Client: The target is a DUF1842 domain-containing protein: MSDLLAGAYLAKGTIGNVGTPGAPIASFSLVVVPSQNSVSGTVVITQAVHGPDSHIVVPVTGKIYATGFGQFTQVVSLKGQYVHTFPPPAIGAFLADFDAHLAIDGSWNGTGGFSYYQHDIENVPVKAAANLQAELA

The starting antibody Fv, numbered sequentially along each chain, is: VH: QVQLVQSGAEVKKPGASVKVSCKASGYTRNDLTFIWMRQAPGQGLEWMGWIHIEFGITKYADKFQGRVTFTLDTSISTAYMELSRLRSDDTAVYYCARNNSTKQAAAYWGQGTLVTVSS VL: DVVMTQSPLSLPVTLGQPASISCRSSQSLLDSDGNNFLHWYLQKPGQSPQLLIYKASNRASGVPDRFSGSGSGTDFTLKISRVEAEDVGVYYCMQSLSFPLTFGQGTKLEIK

Consultant: All structures and binding outcomes here are computed predictions, not measurements.

Client: What does H:N99→L do in the heavy chain?

Consultant: H:N99, in CDR-H3, hydrogen-bonds to the backbone of target T67. With leucine, predicted affinity decreases, and no reliable binding mode emerges. Its side chain cannot form that bond, which probably explains the loss.

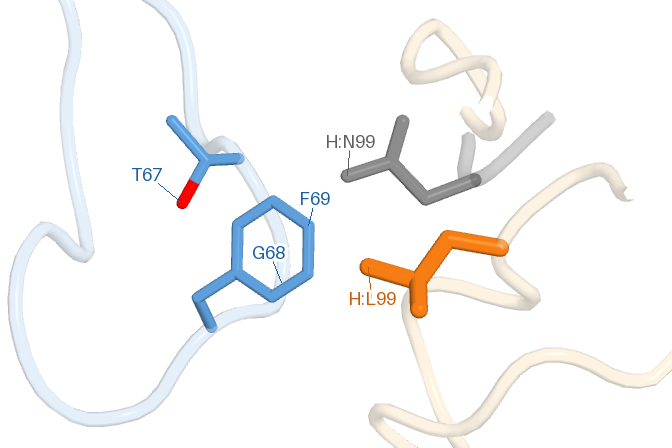
H:N99→L near T67, G68 and F69, with the old side chain gray, the new one orange and target residues blue. The close-ups each come from a single predicted structure, whose polar contacts are dashed; some don't hold up in repeat predictions, and the text doesn't count them.

Client: What about H:H52→Y?

Consultant: This CDR-H2 histidine rests against target V75. The mutant underperforms in silico against the template, our best design so far. Its placement is uncertain, but the larger ring may not fit against the target's strands.

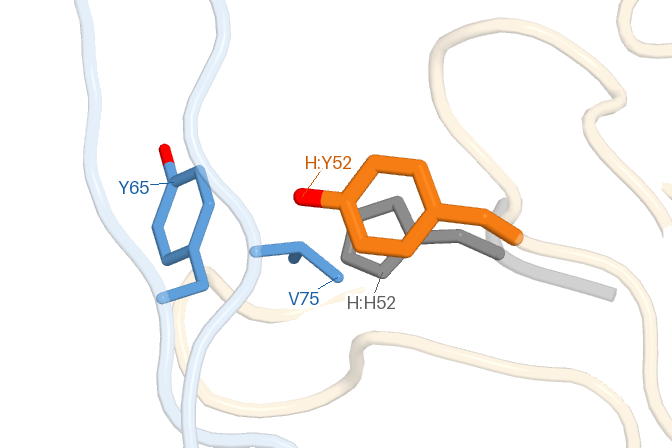
H:H52→Y overlaid on the template's pose, near target Y65 and V75.

Client: And L:S98→W, in the light chain?

Consultant: The CDR-L3 serine only grazes target Q71. Predicted affinity decreases, leaving no dependable picture of the complex. Tryptophan may crowd the place where CDR-L3 meets the target's loop.

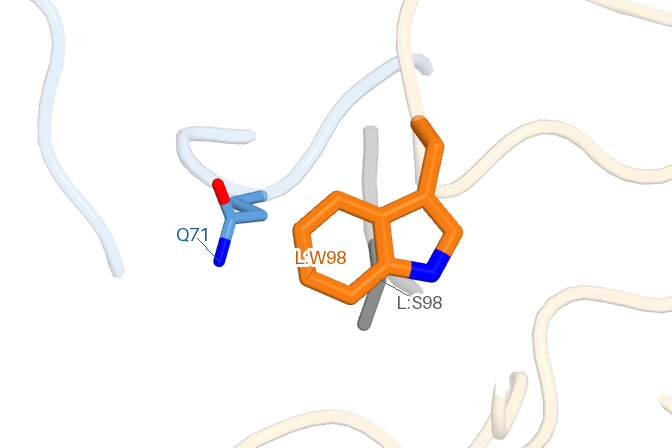
L:S98→W beside target Q71.

Client: Does L:S32→T matter?

Consultant: This CDR-L1 serine has no lasting contact with the target, and predicted affinity is essentially unchanged. Threonine makes none either, so its extra methyl group probably has nothing to engage. The template keeps serine.

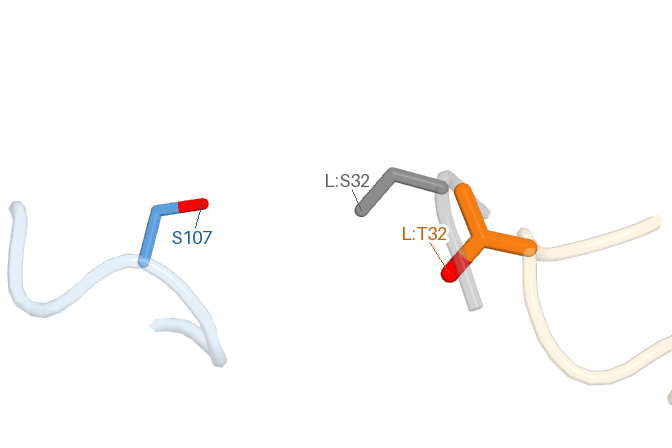
L:S32→T, shown with target S107.

Client: How does H:N99→Y fare?

Consultant: It replaces the asparagine bonded to target T67, and it underperforms in silico. The new contacts are unclear. As with leucine, losing a compact side chain that can bond to the backbone is a plausible cause.

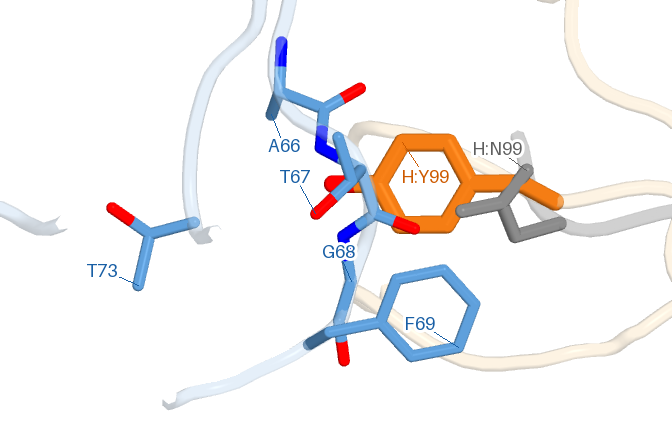
H:N99→Y overlaid on the template's pose, near target T67, G68 and F69.

Client: What happens with L:F99→P?

Consultant: This CDR-L3 phenylalanine touches target F69, Q71 and F72, and its backbone hydrogen-bonds to Q71. Predicted affinity decreases, with no well-defined docking. Proline lacks both the aromatic ring and a backbone NH, and either loss could matter.

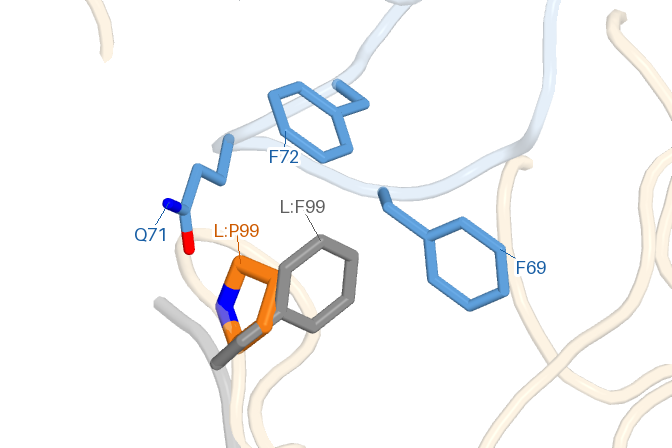
L:F99→P overlaid on the template's pose, beside target F69, Q71 and F72.

Client: And L:F99→Y?

Consultant: That adds a hydroxyl to the ring lying against target F69, Q71 and F72. The mutant underperforms in silico and cannot be placed reliably. Perhaps the site has no room for a longer side chain.

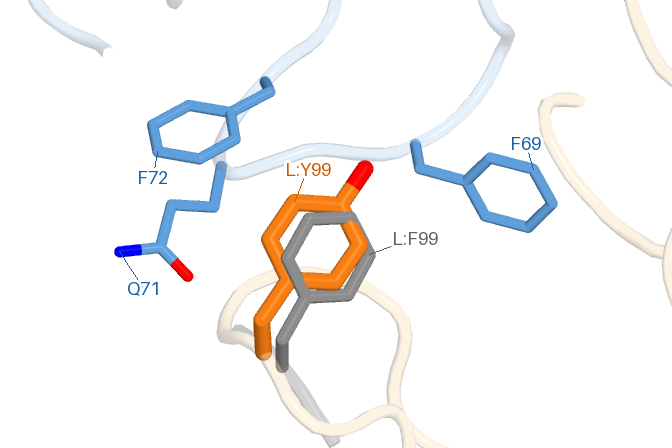
L:F99→Y beside target F69, Q71 and F72.

Client: And L:F99→H?

Consultant: Here imidazole replaces the ring touching those same residues. Predicted affinity increases greatly, and this becomes the template. Histidine keeps the contacts with F69 and F72 and the backbone bond to Q71, though it no longer leans on Q71. Elsewhere, H:L32 now reaches target T67, and H:W50 reaches T67 and V75. Given the proline and tyrosine results, a smaller flat ring may let the whole antibody settle closer.

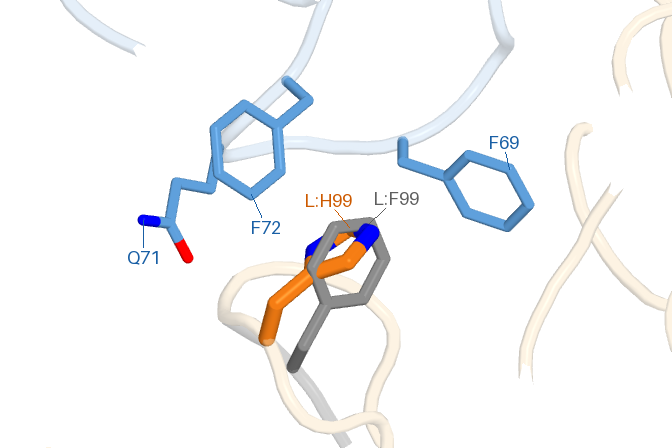
L:F99→H beside target F69, Q71 and F72.

Client: What does L:L97→G do?

Consultant: This CDR-L3 leucine forms a backbone-to-backbone hydrogen bond with target Q71. The mutant outperforms the template in silico and replaces it. Glycine keeps the bond, so the contacts do not explain the gain. Its flexibility might ease strain in the loop.

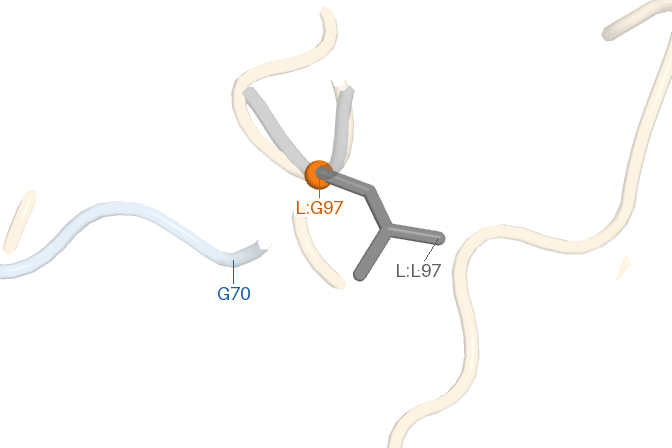
L:L97→G near target G70.

Client: How about H:N99→H on this template?

Consultant: The hydrogen bond to target T67 is again at stake. Predicted affinity decreases sharply, and the binding mode is unresolved. Histidine can form hydrogen bonds, so polarity alone seems insufficient. Together with leucine and tyrosine, it suggests that asparagine's size and geometry matter.

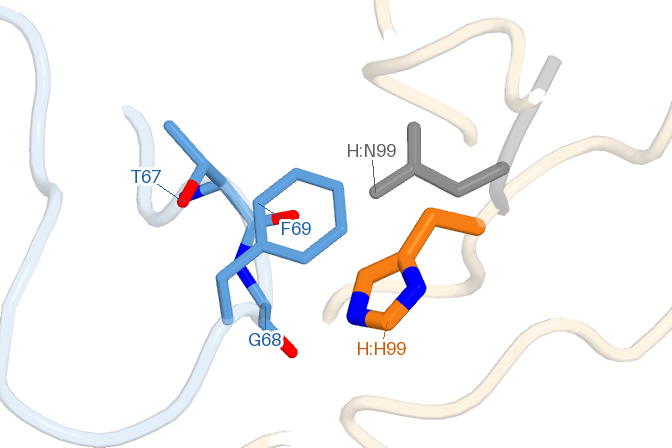
H:N99→H near target T67, G68 and F69.

Client: What about H:I57→R?

Consultant: This CDR-H2 isoleucine sits against V75 and H101 of the target. Arginine underperforms in silico by a wide margin, with no trustworthy arrangement of the complex. A long, charged side chain probably suits this partly hydrophobic patch poorly.

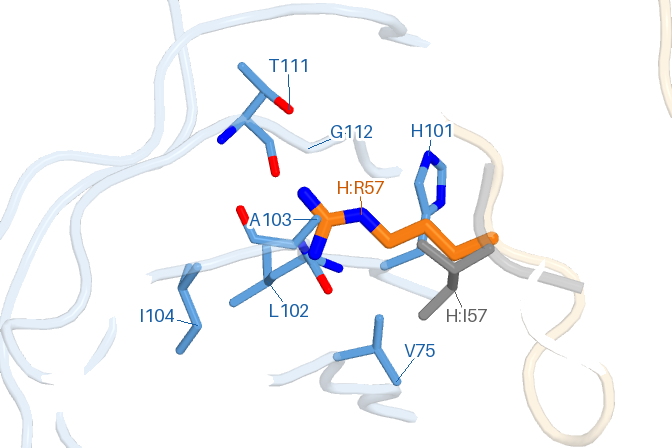
H:I57→R overlaid on the template's pose, near target V75, H101, A103 and T111.

Client: Does H:A105→P change anything?

Consultant: The CDR-H3 alanine makes no consistent target contact. Predicted affinity decreases steeply. Proline just brushes target F69, and H:D31 gains a contact with Y65. However, H:L32 and H:H52 both lose touch with target T67, and H:H52 loses the hydrogen bond it makes to the A66 backbone in the template. Proline may reshape CDR-H3 and shift the neighboring loops.

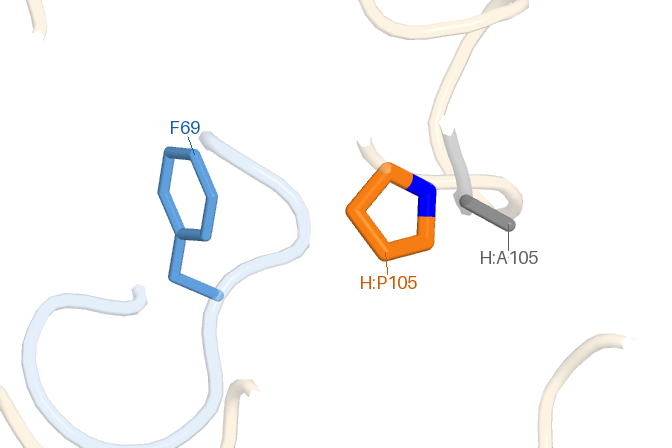
H:A105→P near target F69.

Client: How does H:F55→L fare?

Consultant: In the template, this CDR-H2 phenylalanine lies across target K63, Y65 and S77. Predicted affinity increases, so the mutation is carried forward. Leucine retains those partners and adds V75 and V76. A smaller, branched hydrophobic group seems to fit these strands more closely than a rigid ring.

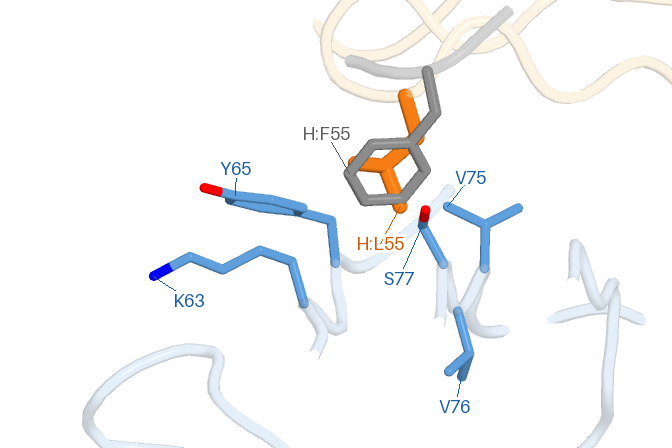
H:F55→L among target K63, Y65, V75, V76 and S77.

Client: And H:W50→N?

Consultant: This CDR-H2 tryptophan spans target T67, F69 and V75. In silico, the mutant heavily underperforms, and its position on the target is uncertain. Asparagine is probably too small and polar to bridge loop and strand as the indole does.

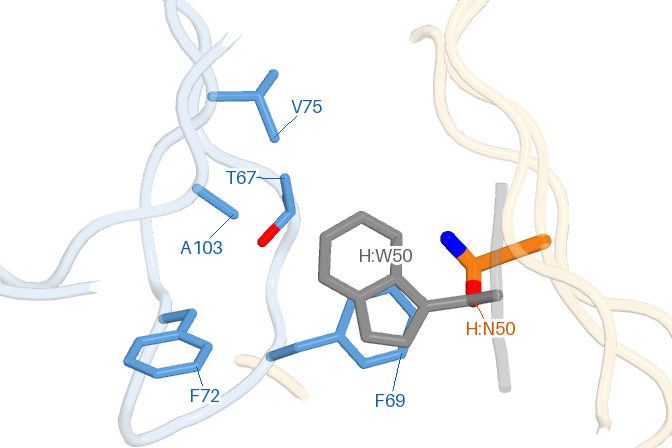
H:W50→N near target T67, F69, F72 and V75.

Client: What happens with H:H52→W?

Consultant: The histidine now touches target Y65, T67 and V75 and bonds to the A66 backbone. Predicted affinity decreases greatly, and no convincing complex emerges. Like tyrosine, tryptophan is likely too bulky here, and it may also forfeit the bond.

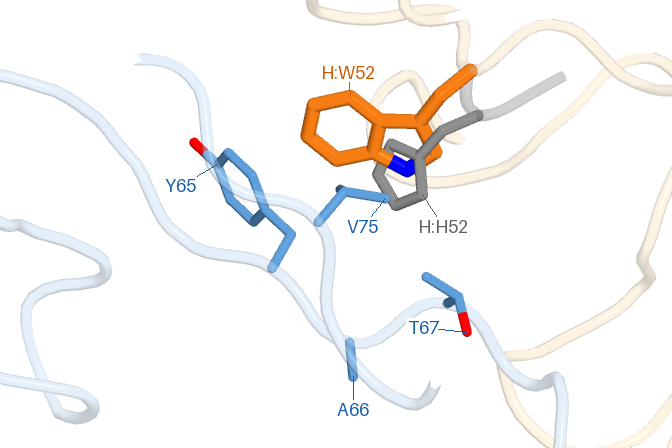
H:H52→W near target Y65, A66, T67 and V75.

Client: Which design is best overall?

Consultant: The one combining L:F99→H, L:L97→G and H:F55→L. It far outperforms the start in silico, and its interface is confidently predicted.

Its sequence is: VH: QVQLVQSGAEVKKPGASVKVSCKASGYTRNDLTFIWMRQAPGQGLEWMGWIHIELGITKYADKFQGRVTFTLDTSISTAYMELSRLRSDDTAVYYCARNNSTKQAAAYWGQGTLVTVSS VL: DVVMTQSPLSLPVTLGQPASISCRSSQSLLDSDGNNFLHWYLQKPGQSPQLLIYKASNRASGVPDRFSGSGSGTDFTLKISRVEAEDVGVYYCMQSGSHPLTFGQGTKLEIK

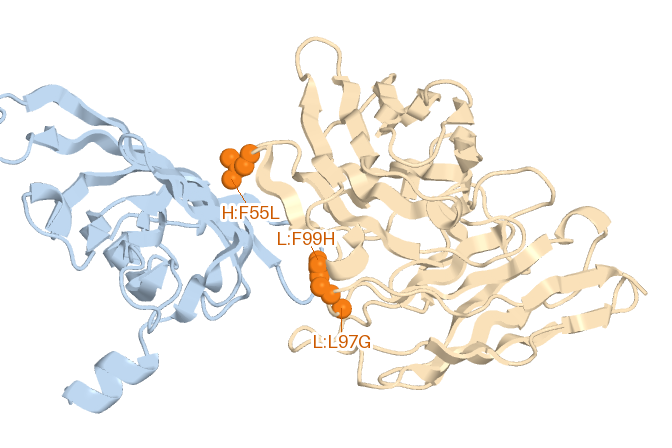
The final complex, with the target pale blue, the binder pale orange and side chains that differ from the start as orange spheres.

Client: So what does this target want from a binder?

Consultant: The predictions favor a close grip on its loop from T67 to F72. Target F69 is surrounded by H:T33, H:I35, H:W50, L:F37, L:H99 and L:L101, a largely hydrophobic and aromatic set. Hydrogen bonds hold the loop through the H:N99 side chain and the backbones of L:S96, L:G97 and L:H99. Among the residues compared, the preferences are asparagine at H:99, the broad tryptophan ring at H:50, a small ring at L:99 and glycine at L:97.

On the adjacent strands, around target Y65 and V75, the predictions favor branched hydrophobic side chains at H:55 and H:57, with histidine at H:52. They argue against larger rings at H:52, H:99, L:98 and L:99, arginine at H:57, a small polar residue at H:50, and proline at L:99 or H:105.